The target is protein kinase C from Chromadorea, possibly a single domain of it.

Target sequence: MSQLFNGHLKIRLIEAVDIRPTEWSKRFNNNNGAENILLDSYVNIDCDDEYHIGQSSTKPKTNHPIWNEEFQYEVHEGKIMGFSVFHDCALPPDDFVANCRLYFSDLNISTPQDVWIDLEPHGRLHVVIEIKGDLVLEG

Starting binder, a nanobody numbered sequentially along its chain: EVQLVESGGGLVQTGDSLRLSCAASGSISSFLLAAWFRQAPGKQRELVARVARDGSTDYADFAKVRFTISRDTAKQTVYLQMSSLRPEDTAVYYCAVALSFGDYWGQGTQVTVSS

The two are predicted to dock like this:
């Protein structure tokens, strides 16, 4: 039984740690240690893989980007927040680095939640999430 | 939940062409990036080609001339057209997509190129 959220979403995107290039990047295939390659990273934030919530600025040449950027969004029947980290390439497409998700149904309503989320395949993302609204059963 | 199924692999001869297909179920129309990877026996899995939502593409050096990645959003399908195949292209080819909330991989399709 899945629940859908209707209401206001606030996200403070704080930082990521331990991110590194993956096999999605041609730089990884050069046999150098992926941990030694610094990223120019940004985060895309989407609802249900369809509705764009926001995109952070790029933090160059660091595997510990600190954004401290805020996003607001009015959610209509939302299930999943997606956070995807990319390396900002000089020529598109950008390199996929990592992603994670949060289900609206796993969050407390009206209480800001400071959380660290494991990124796949590597790293962790630090955010503060606040939702104000209602969870309803998918009908 | 997104499920990816590759098809189009098989046994071919040097110089032949093959078209690999990756069919998706679910909401693939929103993918941020799709890619083909390959893994030859005893080797590390490697990127072959990738296509972003905006249609931009990029290729590994070995694939740049001979292979073409494309997508058909109406059919939720990603393709890899392979031409002038060589024995060193023998591998299991994997389709993968990155969505905002996860990445998904197919089971792989075998391509074998005989001399």
């Amino acid at each position: 039984m899945s629940q859908l959220f209707n209401g206001h979403l606030k996200i403070r995107l704080i930082e990521a740690v331990d991110i590194r290039p993956t096999e999605w990047s041609k730089r990884f295939n050069n046999n150098n240690g992926a941990e030694n390659i610094l990223l120019d990273s940004y985060v895309n934030i989407d609802c249900d893989d369809e509705y764009h919530i926001g995109q952070s600025s790029t933090k160059p040449k660091t595997n510990h980007p600190i954004w401290n950027e805020e996003f607001q969004y009015e959610v209509h029947e939302g299930k999943i927040m997606g956070f995807s980290v990319f390396h900002d390439c000089a020529l598109p497409p950008d390199d996929f680095v990592a992603n994670c998700r949060l289900y609206f149904s796993d969050l407390n309503i009206s209480t800001p939640q400071d959380v660290w989320i494991d990124l796949e395949p590597h790293g962790r993302l630090h955010v503060v999430i606040e939702i104000k609204g209602d969870l309803v059963l998918e009908g | 939940e997104v499920q990816l199924v590759e098809s189009g692999g098989g046994l071919v001869q040097t110089g032949d062409s093959l078209r690999l297909s990756c069919a998706a179920s679910g909401s693939i129309s929103s993918f941020l990036l799709a890619a083909w990877f390959r893994q030859a026996p005893g080797k590390q899995r490697e990127l072959v080609a990738r296509v972003a939502r905006d249609g931009s593409t990029d290729y590994a050096d070995f694939a740049k001339v001979r292979f073409t990645i494309s997508r058909d959003t109406a059919k939720q399908t990603v393709y890899l057209q392979m031409s002038s195949l060589r024995p060193e292209d023998t591998a299991v080819y994997y389709c993968a997509v990155a969505l905002s909330f996860g990445d998904y991989w197919g089971q792989g399709t075998q391509v074998t190129v005989s001399s």

Every structure here is predicted, and each binding outcome is computed from the modelled interface rather than measured.

In round 1, G102R/D103E leaves the nanobody a stronger binder by prediction. In CDR3, Asp103 lay against the target's Phe96, whereas the longer Glu103 hydrogen-bonds to the target's Trp24. Arg102 keeps the backbone hydrogen bond that glycine made to target Asn99, though it brings a positive charge near target Arg101. The bond to Trp24 may be what helps, but the mutations are not tested separately. Both carry forward into the parent, the best design so far.

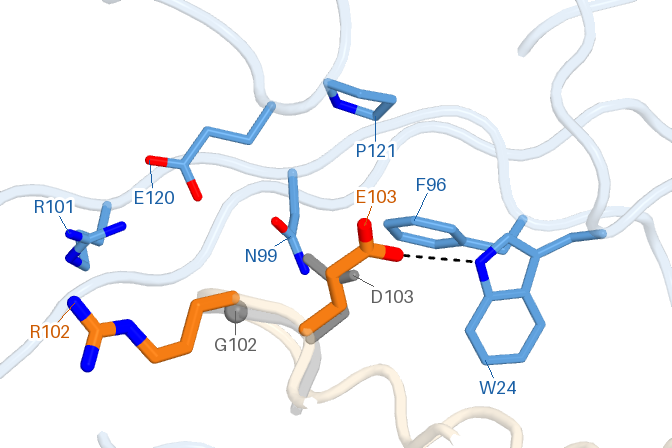
G102R/D103E with target Trp24, Phe96, Asn99 and Arg101, showing old side chains in gray, new ones in orange and target residues in blue. Dashes in these pictures mark polar contacts in a single prediction; only those that persist from model to model count as bonds in the text.

Round 2, A96T on the target: probable impairment, and a large one. Ala96 of CDR3 sits against the target's Trp24, and with threonine there the complex cannot be modelled with confidence. The likely reading is that the indole ring leaves little room for a branched, polar side chain. The parent keeps alanine.

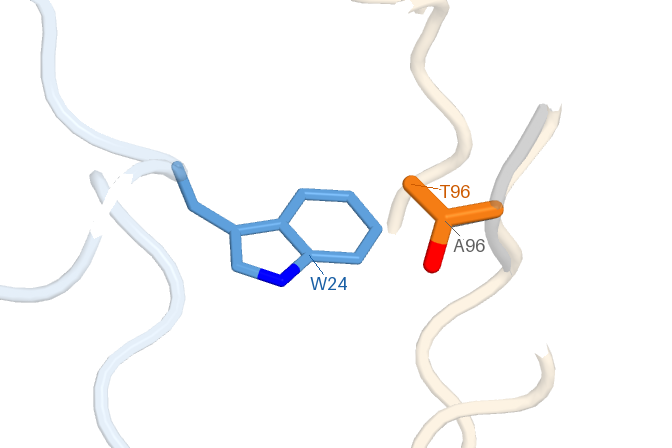
A96T superimposed on the parent's pose, with target Trp24.

In round 3, A35E/R50M/F101D greatly weakens predicted binding to the target. In the parent, Ala35 of CDR1 touches target Trp24, Arg50 of CDR2 forms a salt bridge with target Asp95, and Phe101 of CDR3 rests on target Asp49, Ile80 and Arg101. No reliable pose emerges for the variant. Two acids in nonpolar positions and the loss of an ion pair could each contribute. None is kept.

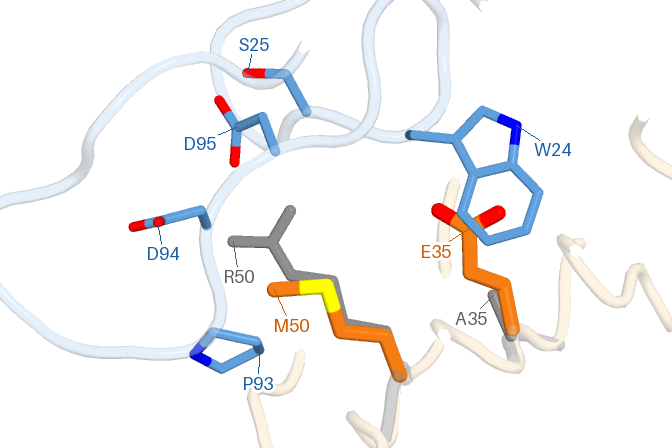
R50M and A35E overlaid on the parent's pose, with target Trp24, Pro93 and Asp95.

In round 4, R53Y/S56L/S100Y leaves a much weaker binder in the model. In CDR2, Tyr53 loses arginine's marginal contact with target Asp49, while Leu56 meets target Pro92 just as serine did. Ser100 of CDR3 hydrogen-bonded to target Asp49 and to the backbone of target Phe83, close against Gly82. Tyr100 gives these up and lies over the target's Asn44 and Asp46, with a backbone bond to Ser84. Its ring may be too bulky to let the loop sit closely, though it is not tested alone. The parent stands.

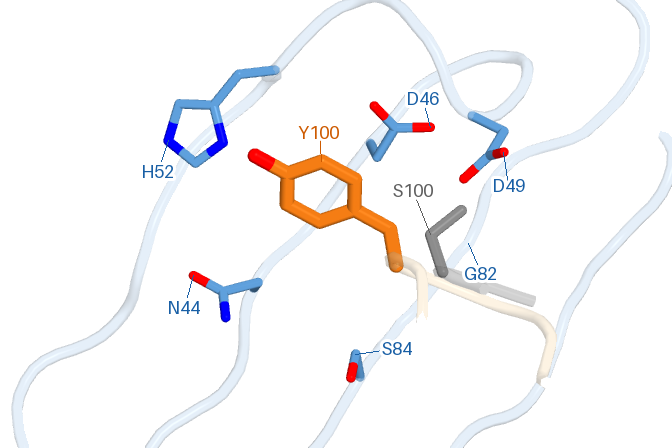
S100Y with target Asn44, Asp46, Asp49, Gly82 and Ser84.

Round 5, D58T/E103D on the target: probable severe impairment. Asp58 of CDR2 pairs with the target's Lys26 and touches its Pro93, while Glu103 bonds to its Trp24. The variant's placement is too uncertain to read contacts from. Since the starting design docks with Asp103, suspicion leans toward the loss of charge at 58, but the effects are not separated. Both mutations are dropped.

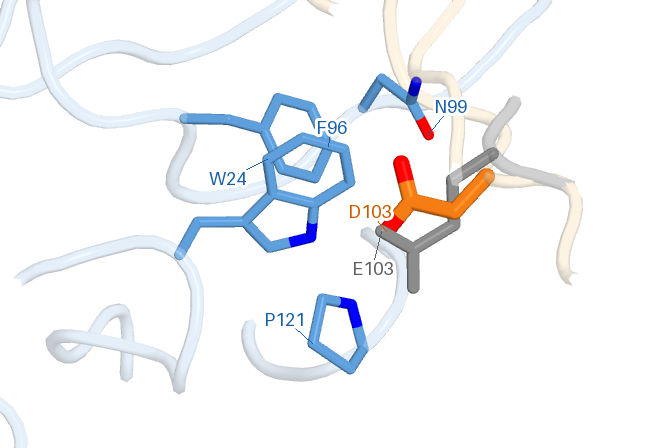
E103D placed on the parent's pose, with target Trp24, Phe96 and Asn99.

In round 6, A98I is predicted to strengthen binding to the target. Ala98 of CDR3 already touches the target's Trp24 and Phe96, and isoleucine keeps the same partners, presumably filling the space beside these rings more completely. Nearby, the binder's Ser100 gains a backbone bond to target Ser84, and its Arg102 trades the bond to target Asn99 for packing against target Arg101. Ile98 joins the parent.

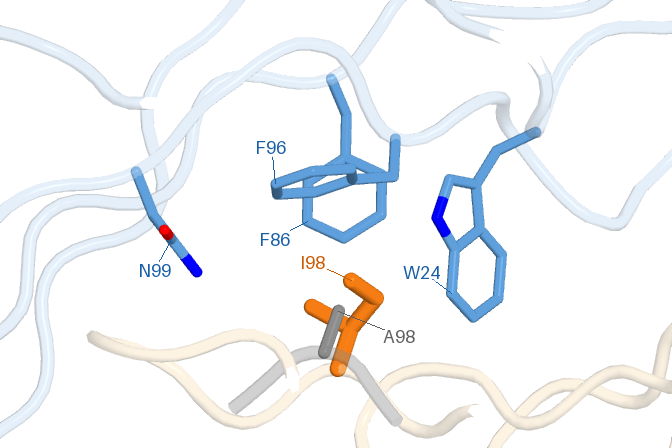
A98I with target Trp24, Phe86 and Phe96.

In round 7, S30G/A34M/F101L leaves what is expected to be a stronger binder. The CDR1 residues have little direct role: Gly30 only grazes target Asp49, and Met34, like the alanine before it, only brushes target Trp24. Leu101 retains phenylalanine's packing against target Asp49 and Ile80, and its backbone bonds to target Asp49 and Arg101. The binder's Ser100 exchanges its side-chain bond to target Asp49 for one to the backbone of target Gly82. A smaller hydrophobe may let CDR3 settle better, though no mutation can take sole credit. All three carry forward.

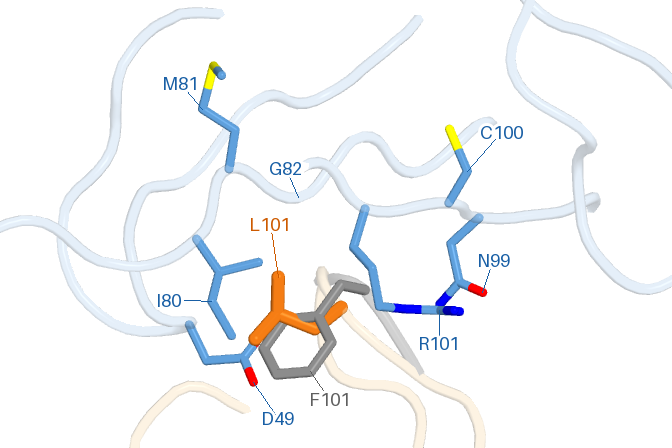
F101L with target Asp49, Ile80, Gly82 and Arg101.

Round 8, M34V/R50F/A52M on the target: probable major impairment. Arg50 bridged to target Asp95 and hydrogen-bonded to the backbones of target Trp24 and Pro93, whereas Phe50 keeps only the packing against Pro93. Neighboring Met52 reaches target Phe86 as well as Pro93, and Val34 makes no consistent contact. The added nonpolar contact seems a poor exchange for arginine's polar network, and the parent is unchanged.

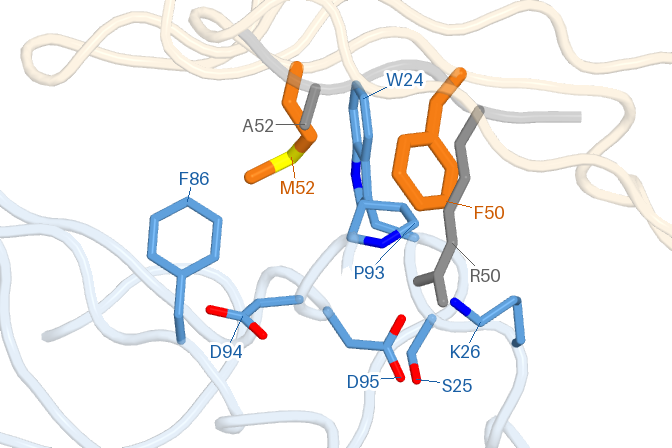
R50F and A52M with target Trp24, Phe86, Pro93 and Asp95.

In round 9, R50M weakens computed binding to the target. Methionine still lies against target Pro93, but it cannot reproduce the salt bridge to target Asp95 or the hydrogen bonds to the target's backbone. The binder's Leu33 picks up target Phe86 and Phe96 without making up the difference. As a lone mutation, this suggests that arginine's charged tip matters beyond its packing. Arg50 stays.

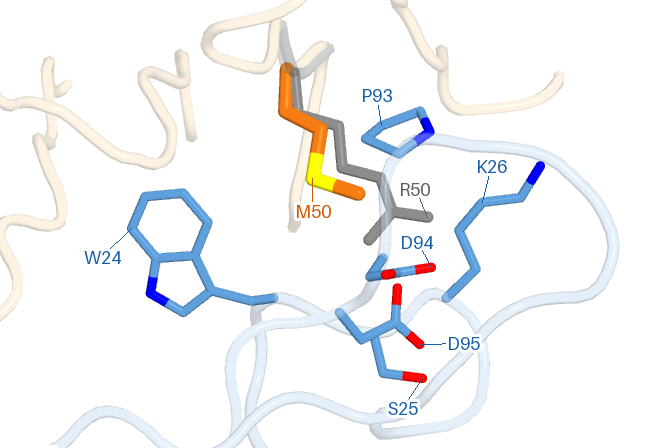
R50M with target Trp24, Pro93 and Asp95.

In round 10, R50Q leaves a far weaker binder by prediction. Glutamine preserves the bond to the backbone of target Trp24 and the packing against target Pro93, but loses the Pro93 hydrogen bond and the Asp95 salt bridge. The binder's Ala52 and Ser56 also come off that proline. A neutral hydrogen-bond donor appears to be no substitute for arginine's charge and reach, so the mutation is discarded.

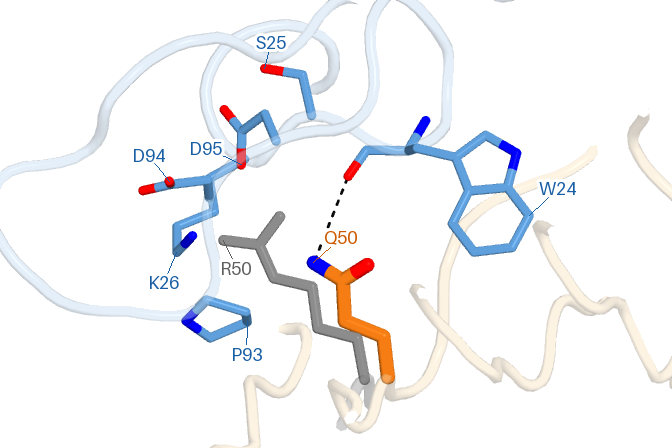
R50Q with target Trp24, Pro93 and Asp95.

Round 11, Y59V/R102L on the target: probable impairment, by a wide margin. Tyr59 of CDR2 hardly meets target Lys26, while Val59 makes a backbone bond to it. Leu102 packs against target Arg101 as arginine did, without the like charge. These changes look harmless and do not explain the result, although the binder's Ser100 and Leu101 lose hydrogen bonds to target Gly82 and Arg101, respectively. Neither mutation is kept.

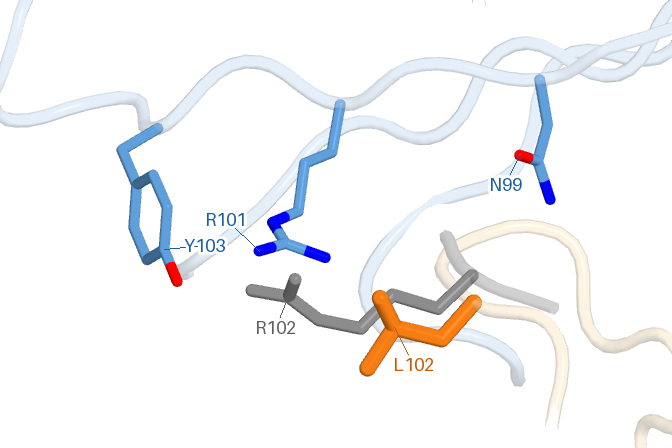
R102L with target Asn99, Arg101 and Tyr103.

In round 12, R50L/Y59L/S100R sharply weakens modelled binding to the target. Leu50 retains only the packing against target Pro93, and Leu59 stays as marginal as tyrosine. Arg100 gains a salt bridge with target Asp46 but loses serine's contacts with target Gly82, and the binder's Leu99 loses its backbone bond to target Asn99. Removing Arg50 is costly by itself, so the share due to Arg100 is unclear. The parent stands.

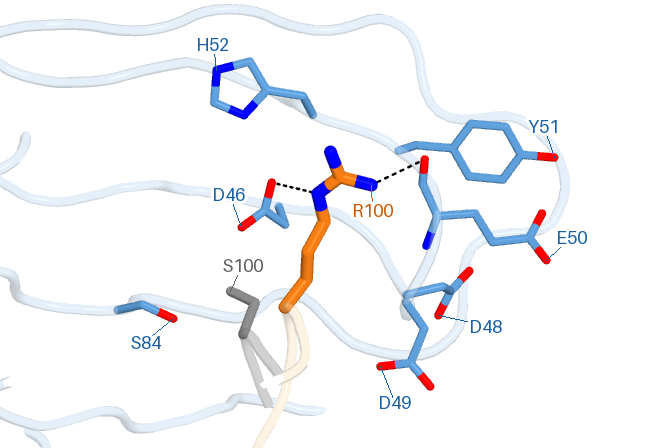
S100R with target Asp46, Asp49 and Ser84.

In round 13, I98L/S100G/E103I leaves a considerably weaker predicted binder. Leu98 adds target Phe86 to isoleucine's partners, Trp24 and Phe96. Ile103 packs against the target's Trp24 and Phe96 but cannot make glutamate's hydrogen bond to Trp24. Gly100 makes only backbone bonds, to target Asp49 and Ser84, losing serine's hold on Asp46 and Gly82. The lost polar contacts and a more flexible CDR3 may outweigh the extra packing. All three are dropped.

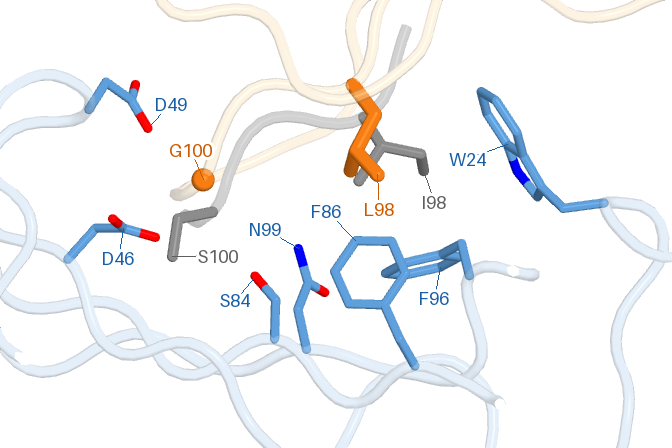
S100G and I98L with target Trp24, Asp46, Asp49, Phe86 and Phe96.

Round 14, S100R/R102E on the target: probable impairment. Arg100 forms a salt bridge with target Asp46, and Glu102 replaces the like-charge contact with target Arg101 by another salt bridge. However, serine's contacts with target Gly82 disappear, as does the backbone bond from the binder's Leu99 to target Asn99. The close fit of CDR3 may be worth more than these ion pairs, and the parent keeps Ser100 and Arg102.

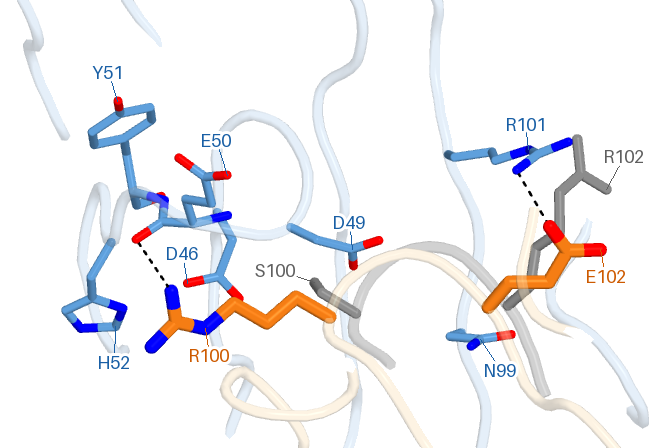
S100R/R102E with target Asp46, Asp49, Asn99 and Arg101.

In round 15, I98A is expected to weaken binding to the target greatly. Alanine still touches target Trp24 and Phe96, so the list of partners does not reveal the loss. This reversal of round 6 supports the inference that how fully the side chain fills the space matters. Ile98 stays.

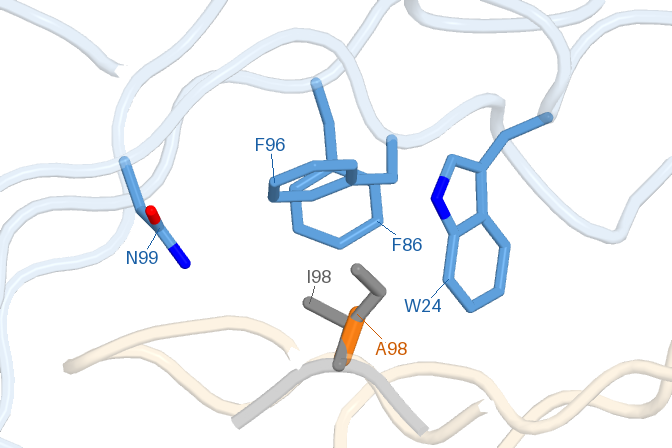
I98A with target Trp24, Phe86 and Phe96.

The best design comes from round 7 and carries S30G/A34M/A98I/F101L/G102R/D103E. It has a confidently modelled interface and is predicted to bind far better than the starting nanobody.

Final sequence: EVQLVESGGGLVQTGDSLRLSCAASGSISGFLLMAWFRQAPGKQRELVARVARDGSTDYADFAKVRFTISRDTAKQTVYLQMSSLRPEDTAVYYCAVILSLREYWGQGTQVTVSS

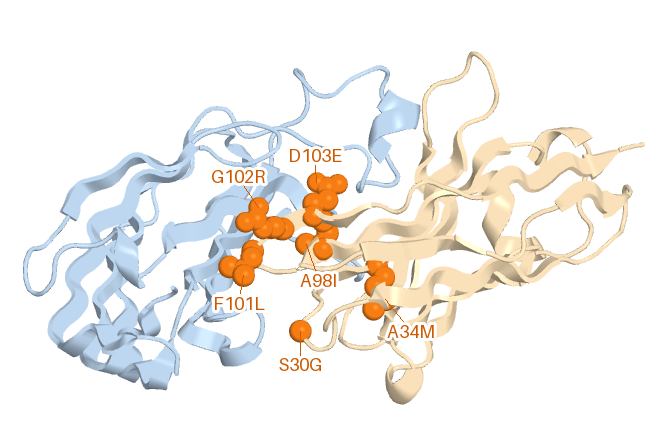
The whole final complex, with the target in pale blue, the binder in pale orange and side chains that differ from the start as orange spheres.

The predictions favor a binder that surrounds the target's Trp24 with well-fitted nonpolar side chains, here Leu33, Ala35, Phe37, Ala96 and Ile98. Size depends on position: 96 prefers alanine to threonine, while 98, which also meets target Phe96, prefers isoleucine to alanine. Glu103 adds a hydrogen bond to Trp24, though its benefit is never isolated.

Beside this patch, the best-supported polar requirement is arginine at binder position 50, reaching target Asp95 and the backbones of Trp24 and Pro93. The best design also retains salt bridges from its Asp58 to target Lys26 and from its Arg45 to target Glu23. In CDR3, the predictions lean toward a small serine at 100 and a leucine at 101 against target Ile80, with backbone bonds to target Asp49, Asn99 and Arg101, although this evidence comes from combined mutations.

They disfavor neutral replacements for Arg50, threonine at 96, and combinations that buy extra packing or new salt bridges at the cost of CDR3's existing hydrogen bonds.